The target was a maleylpyruvate isomerase family mycothiol-dependent enzyme from Microbacteriaceae: MPEFDSSSQQSDSSRGARLAEALEVVAGGLDSLTASQWAAPSLCDGWSVKDTIAHLVWRVGTGSARLATDVVRASVAGHHLNPMESFDDIARGIADSGGTDELRRELRAIAKDRAAGRGRVNIGELAEVVIHGYDALHPLQVTLPFAAETTHRVATMSALKAQRSTRALLRHRTLVALDAGWRIGSGSEIVADAASIVLFLNGRKAMQPPEPSNIFAPAPTPGLA

The starting design was a 91-residue minibinder: SDVDVKVEENDEEKIVVFHFGDDDNEIVMTQVFGDDGTAQFELNGPGYPISVEIDPEAKREIFEDALELISPDVSEEEKEQARRAFEEALE

Co-folded model of the target and the binder:
């Protein structure tokens, strides 16, 4: 019965369901990780998989007032520190104090809340889930079956925020997410998968020509630029 | 140095992105406005990737604090240009 599509109530329900589904995808990818996989490096510099997931749980599961308070406390305790060091302290503290079973349960509890219409559901929340899910699990070759629309929305926001050189690339090349059936940019095509494109747009080295030891291999590229 | 402002709007959110500086010193500030009244503020740059959801009334203070935290490579002229773009985006 749509289609009078100006209802914020309907819009919240769709966003909540989308976010909950993405959270469940990440939790599912974590279900079979070994202890050594939890300790492995993620695509976030200096963070293990566990650190990355602890950050995610904190970032999307903490109420807005508490989030702001946590950042202020960490920044004050660090005196003259950039906020990156505050995020490290917060993520490491959570990772050190909790077990991996607890982190997985928290992701699912957050998902349940979002599906029920509780909590934040904006695109920034979705982007945190997708990008950090990939940061943790893509290097382990764990497939995260996010919905195609989810990866497309995240890629669109990522392209807006991307570095100038990446934005210049998108004016002359089209990145084609063959698995998800979407594309971004204009001009000649570079074929890849949604995960590699999202990671690339966020500054991770997922789309560079493969090195023999590189676990992020882009689709073959036509090469004209 | 210029401030570049990008706006994307769809049926769910309005996204406003500010780019400061040149290729070597680009700083990115992002605001996401949802139809539920929430806003997200994010700052990215060399050694500075923050993403927080904040009270809309606190956005100005965080914007100002972020400008002061970001490297001396951002001149007072660039800061003032960014403030004007920020105020325009709030309208």
């Amino acid at each position: 019965m749509p289609e009078f599509d100006s209802s914020s109530q309907q819009s919240d329900s769709s966003r909540g369901a989308r976010l909950a589904e993405a959270l469940e995808v990440v939790a599912g990818g974590l279900d079979s990780l070994t202890a050594s996989q939890w300790a492995a490096p993620s695509l976030c510099d200096g963070w293990s998989v566990k650190d990355t997931i602890a950050h995610l749980v904190w970032r999307v599961g903490t109420g807005s007032a508490r989030l702001a308070t946590d950042v202020v406390r960490a920044s004050v305790a660090g005196h003259h520190l950039n906020p990156m060091e505050s995020f490290d302290d917060i993520a490491r503290g959570i990772a050190d104090s909790g077990g991996t079973d607890e982190l997985r349960r928290e992701l699912r509890a957050i998902a349940k809340d979002r599906a029920a219409g509780r909590g934040r559901v904006n695109i920034g929340e979705l982007a945190e889930v997708v990008i950090h899910g990939y940061d943790a699990l893509h290097p382990l070759q764990v497939t995260l079956p996010f919905a195609a629309e989810t990866t497309h929305r995240v890629a669109t926001m990522s392209a807006l925020k991307a570095q100038r050189s990446t934005r210049a690339l998108l004016r002359h090349r089209t990145l084609v997410a063959l698995d998800a059936g979407w594309r971004i940019g204009s001009g000649s095509e570079i074929v890849a998968d949604a995960a590699s494109i999202v990671l690339f747009l966020n500054g991770r080295k997922a789309m560079q020509p493969p090195e023999p030891s590189n676990i992020f291999a882009p689709a073959p590229t036509p090469g004209l630029a | 140095s210029d401030v570049d402002v990008k706006v994307e709007e769809n049926d769910e959110e309005k996204i406003v992105v500010f780019h400061f500086g040149d290729d070597d010193n680009e700083i990115v500030m992002t605001q996401v406005f949802g139809d539920d009244g929430t806003a997200q503020f994010e700052l990215n740059g060399p050694g500075y990737p923050i993403s927080v959801e904040i009270d809309p009334e606190a956005k100005r203070e965080i914007f100002e604090d972020a400008l002061e935290l970001i490297s001396p490579d951002v001149s007072e002229e660039e800061k003032e240009q960014a403030r004007r773009a920020f105020e325009e985006a709030l309208e």

The site spanned several target helices and loops, with basic residues such as Arg15, Arg153 and Arg164 alongside the nonpolar Met84, Ile123 and Leu160. The starting design had no reliable placement on the target. All structures and binding changes here were computed by a prediction model, not measured.

## Trial 1: Glu12Gln

The Glu12Gln variant was predicted to be a weaker binder and was dropped. It removed a negative charge from a binder loop, but neither version docked convincingly, so contacts could not explain the difference.

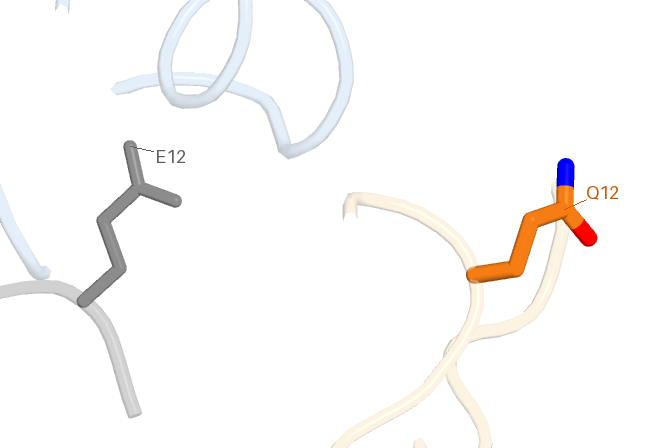
Glu12Gln, with the old binder overlaid on the new pose and no target residue near enough to draw; close-ups show old side chains in gray, new ones in orange and target residues in blue. Dashes in these pictures mark polar contacts in a single prediction; the text goes by what most predictions agree on, which may be fewer bonds.

## Trial 2: Asp35Glu

With Asp35Glu in place, predicted binding was about the same. The longer loop side chain touched target Ser8 and hydrogen-bonded to its backbone, to no evident benefit. The starting sequence remained the working design.

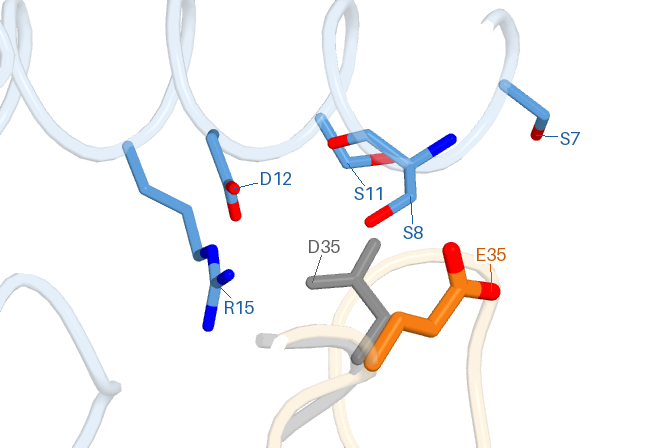
Asp35Glu beside target Ser7, Ser8, Ser11, Asp12 and Arg15.

## Trial 3: Gln40Tyr

Gln40Tyr greatly enhanced predicted binding and became the working design. The binder now had a defined pose, in which the ring on strand 4 lay against target Asn122 and Gly124 and the tyrosine hydrogen-bonded to target Arg59. Glycine leaves the backbone exposed, which probably suited a flat aromatic ring.

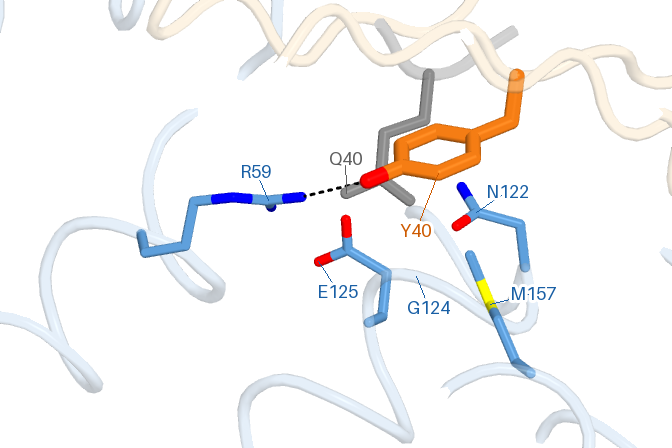
Gln40Tyr with target Arg59, Asn122, Gly124, Glu125 and Met157.

## Trial 4: Lys6Leu + Tyr40Phe

The Lys6Leu + Tyr40Phe variant was modelled as a stronger binder, and both mutations were kept. On strand 1, leucine replaced lysine against target Leu160, plausibly a better nonpolar match. Phe40 kept the ring's contacts but gave up the hydrogen bond to target Arg59, which thus seemed dispensable. Binder Glu13 also gained a salt bridge to target Arg153. Neither mutation could be credited alone.

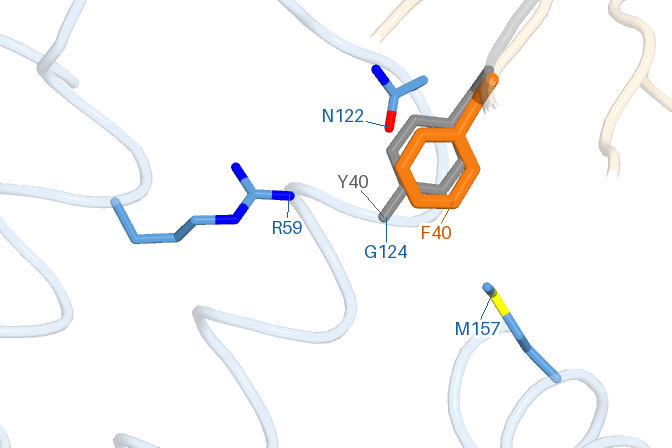
Tyr40Phe with target Arg59, Asn122, Gly124 and Met157.

## Trial 5: Asp11Glu

With Asp11Glu in place, predicted binding was weaker, and the mutation was discarded. The charge was unchanged, yet this loop position lost its salt bridge to target Arg153. Neighbouring binder Glu12 also lost its bridge to target Arg15 and its packing against target Arg153, so the cost may have come from disturbing the wider loop.

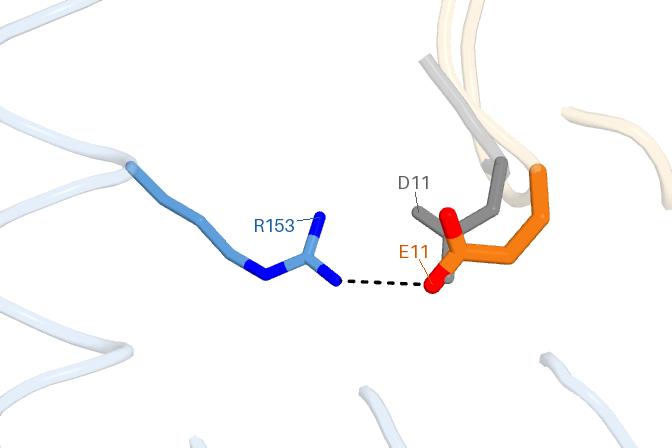
Asp11Glu beside target Arg153.

## Trial 6: Ala39Glu

Ala39Glu sharply diminished predicted binding and was set aside. Neither side chain at this strand 4 position made lasting contact with the target, but the pose moved and binder Glu12 came away from target Arg15 and Arg153. The effect was presumably indirect, perhaps from a larger, charged residue straining the binder's fold.

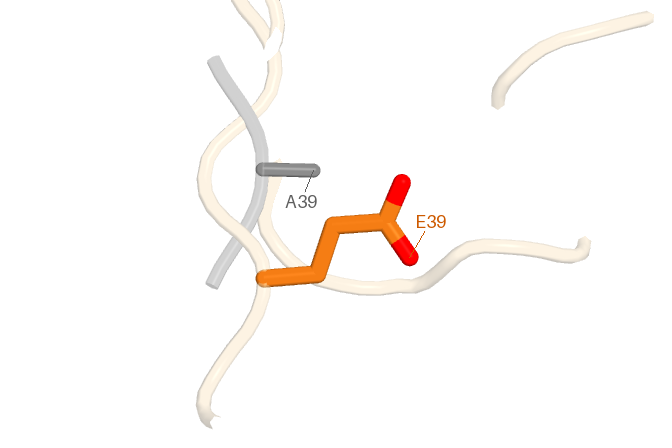
Ala39Glu, with the old binder overlaid on the new pose and no target residue near enough to draw.

## Trial 7: Asp36Ser + Ser51Asp

The Asp36Ser + Ser51Asp variant was a weaker binder in the model and was dropped. The loop at position 36 lost its salt bridge to target Arg15. On strand 5, Asp51 turned a hydrogen bond with target Arg59 into a salt bridge, but sat near the like-charged target Glu128. The pose shifted, breaking bridges from binder Asp11 and Glu12 too. Either mutation could have been responsible.

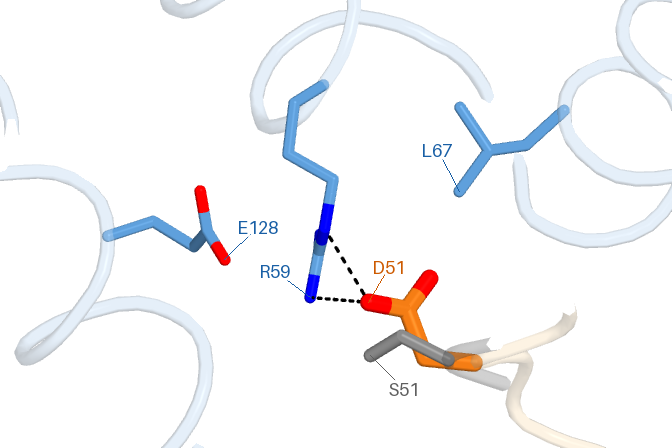
Ser51Asp with target Arg59, Leu67 and Glu128.

## Trial 8: Glu13Gln + Val17Ala

With Glu13Gln + Val17Ala in place, predicted binding was far weaker, and neither was kept. Both lay on strand 2. Neutral Gln13 lost the salt bridge to target Arg153 and only grazed target Ile123, while the smaller Ala17 reached target Leu160 but no longer Lys161. Binder Asp11 also let go of target Arg153. Lost charge pairing and thinner packing may both have contributed.

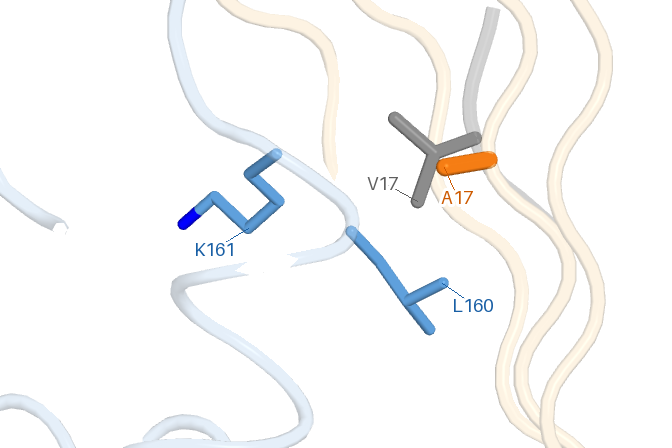
Val17Ala beside target Leu160 and Lys161.

## Trial 9: Thr30Asn

Thr30Asn reduced predicted binding and was discarded. On strand 3, threonine had brushed target Met157 and Lys161; in a shifted pose, asparagine brushed target Asn122 and Ile123 instead. Binder Glu13 and Glu26 lost their bridges to target Arg153 and Arg167, respectively. Branched threonine suits strands better than asparagine does, so it may have helped hold the sheet in shape.

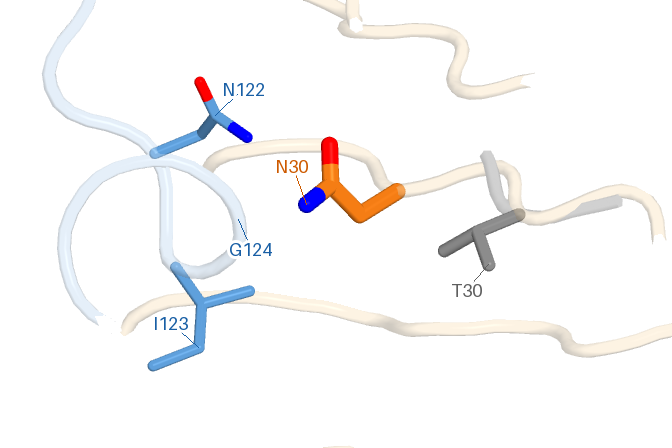
Thr30Asn near target Asn122, Ile123 and Gly124, with the old binder overlaid on the new pose.

## Trial 10: Asp23Ser

The Asp23Ser variant was predicted to bind far more weakly and was dropped. The loop aspartate had nestled against target Arg164 and formed a salt bridge with it. With serine, which is uncharged, the model could no longer place the binder reliably, suggesting that this pair was an anchor.

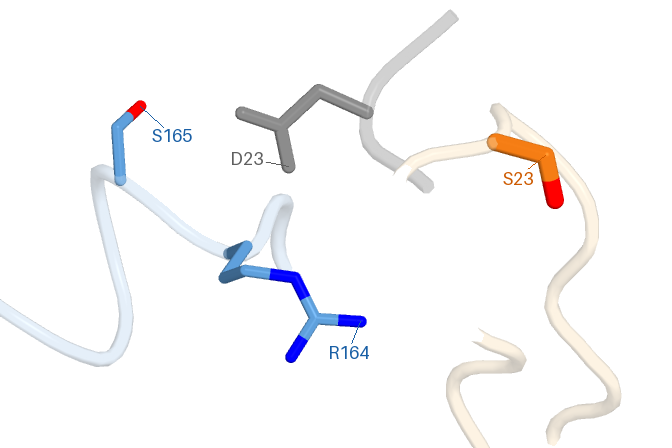
Asp23Ser near target Arg164 and Ser165, with the variant overlaid on the earlier pose.

## Trial 11: Pro49Glu

With Pro49Glu in place, predicted binding was stronger, and this became the working design. Proline on strand 5 had touched target Pro83, Met84 and Phe87. Glutamate kept only Met84 and approached the like-charged target Glu128, so the contacts did not explain the gain. Removing proline, which lacks a backbone NH and fits strands poorly, may have been what helped.

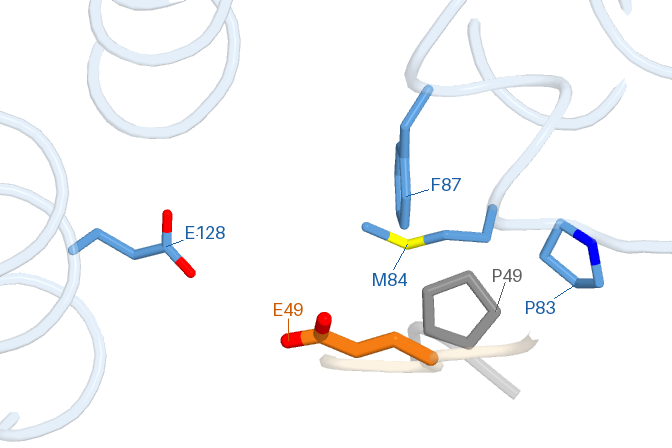
Pro49Glu with target Pro83, Met84, Phe87 and Glu128.

## Trial 12: Glu8Gln + Asp11Thr

Glu8Gln + Asp11Thr left predicted binding about the same and was not adopted. On strand 1, Gln8 lay against target Thr156 and Leu160 as glutamate had. Thr11 lost the bridge to target Arg153, while binder Asp23 gained a hydrogen bond to the backbone of target Arg164. The Asp11 bridge therefore looked expendable here, where binder Glu12 kept its contacts, unlike in trial 5.

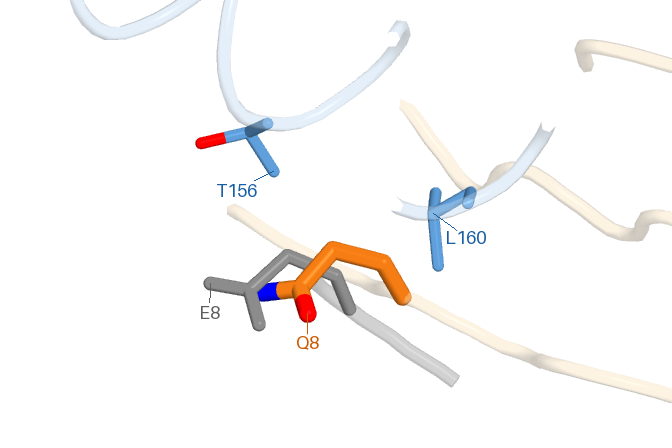
Glu8Gln beside target Thr156 and Leu160.

## Trial 13: Asn10Tyr + Glu49Arg

The Asn10Tyr + Glu49Arg variant came out as a weaker binder in the prediction and was dropped. In its loop, Tyr10 pressed against target Arg153, which asparagine had only grazed. Arg49 paired with target Glu128 but approached the positive target Arg59. Meanwhile binder Glu12 and Asp23 lost their bridges to target Arg153 and Arg164, respectively, possibly outweighing the new contacts. The two mutations' effects could not be separated.

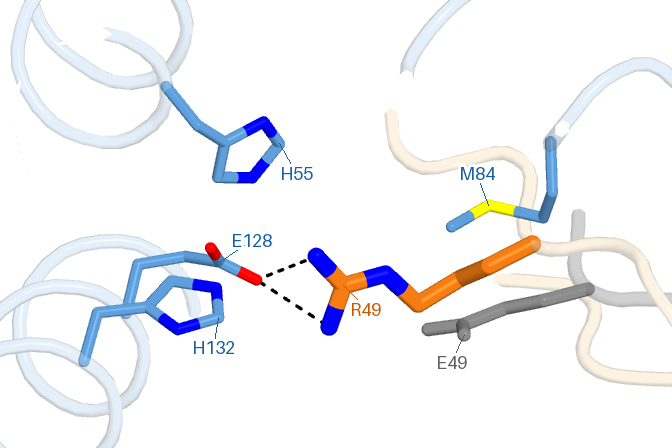
Glu49Arg with target His55, Met84, Glu128 and His132.

## Trial 14: Glu49Ser

With Glu49Ser in place, predicted binding was essentially unchanged, so Glu49 stayed. Serine made only glancing contact with target Met84 and Phe87 and removed the like-charge pairing with target Glu128. That such different side chains fared alike supported the idea that losing proline had mattered most.

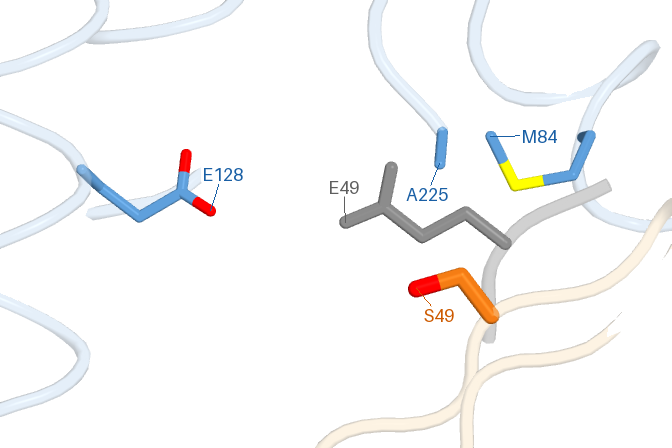
Glu49Ser with target Met84, Glu128 and Ala225.

## Trial 15: Glu53Phe

Glu53Phe greatly diminished predicted binding and was discarded. On strand 5, glutamate had rested against target Arg120 and hydrogen-bonded to target Asn122. With phenylalanine, no dependable pose remained. A bulky ring unable to make that hydrogen bond was probably a poor fit for this polar spot.

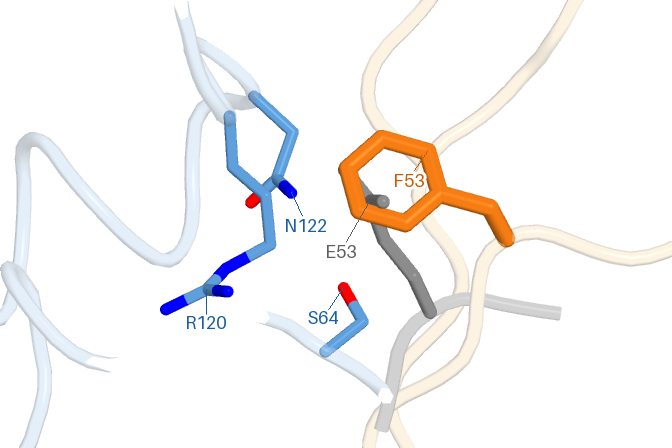
Glu53Phe near target Ser64, Arg120 and Asn122, with the variant overlaid on the earlier pose.

## Trial 16: Asp36Thr

The Asp36Thr variant was modelled as a weaker binder and was dropped. Threonine lost the salt bridge to target Arg15 and only skimmed target Ser8 and Asp12. The pose moved, and binder Glu12 and Glu13 lost bridges as well. As with serine in trial 7, a neutral residue seemed unable to hold this loop against the arginine.

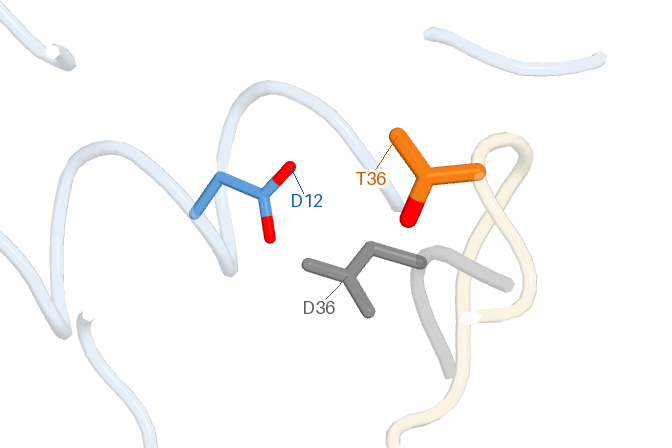
Asp36Thr near target Asp12.

## Trial 17: Glu13Tyr

With Glu13Tyr in place, predicted binding was weaker, and Glu13 stayed. Tyrosine touched target Ile123, as glutamate did in this working design, but lost the salt bridge to target Arg153. Glutamine had lost the same bridge in trial 8, suggesting that the charge mattered here.

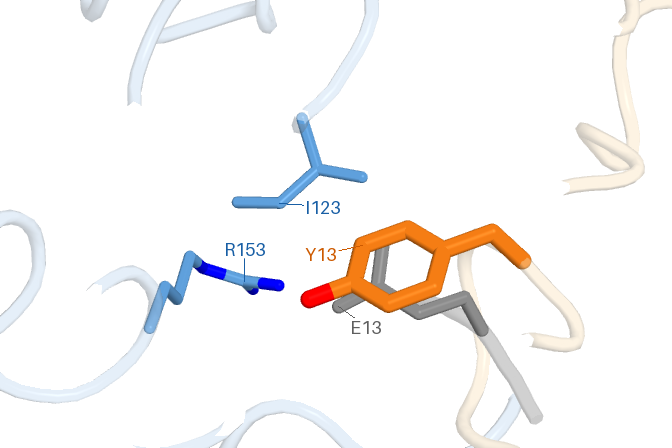
Glu13Tyr with target Ile123 and Arg153.

## What the target wants

The best design came from trial 11. It carried Lys6Leu + Gln40Phe + Pro49Glu, had a confidently modelled interface and was predicted to bind far better than the start: SDVDVLVEENDEEKIVVFHFGDDDNEIVMTQVFGDDGTAFFELNGPGYEISVEIDPEAKREIFEDALELISPDVSEEEKEQARRAFEEALE

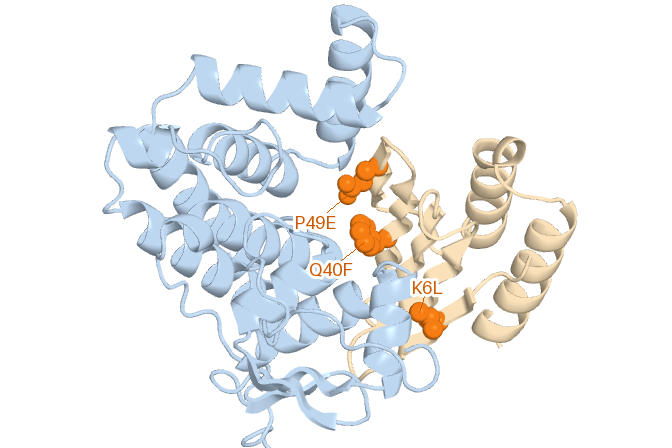
The final complex, with the target in pale blue, the binder in pale orange and side chains that differ from the start as orange spheres.

The predictions favored an aromatic ring at binder position 40, lying over target Asn122 and Gly124, with nonpolar binder Leu6, Ile15 and Val17 gathered on target Leu160. Around these, they favored acidic residues facing the target's arginines: Asp23 at Arg164, Asp36 at Arg15, Glu13 at Arg153, and Glu12 at both Arg15 and Arg153. They also preferred glutamate to phenylalanine at binder position 53, beside target Arg120 and Asn122, while position 49 accepted glutamate or serine.

The changes to avoid, by these predictions, were neutralizing those key acids, keeping proline at position 49, and replacing binder Thr30 with asparagine or Ala39 with glutamate, where little direct contact was at stake but the pose moved. Variants that gained a salt bridge while losing established ones were not favored either.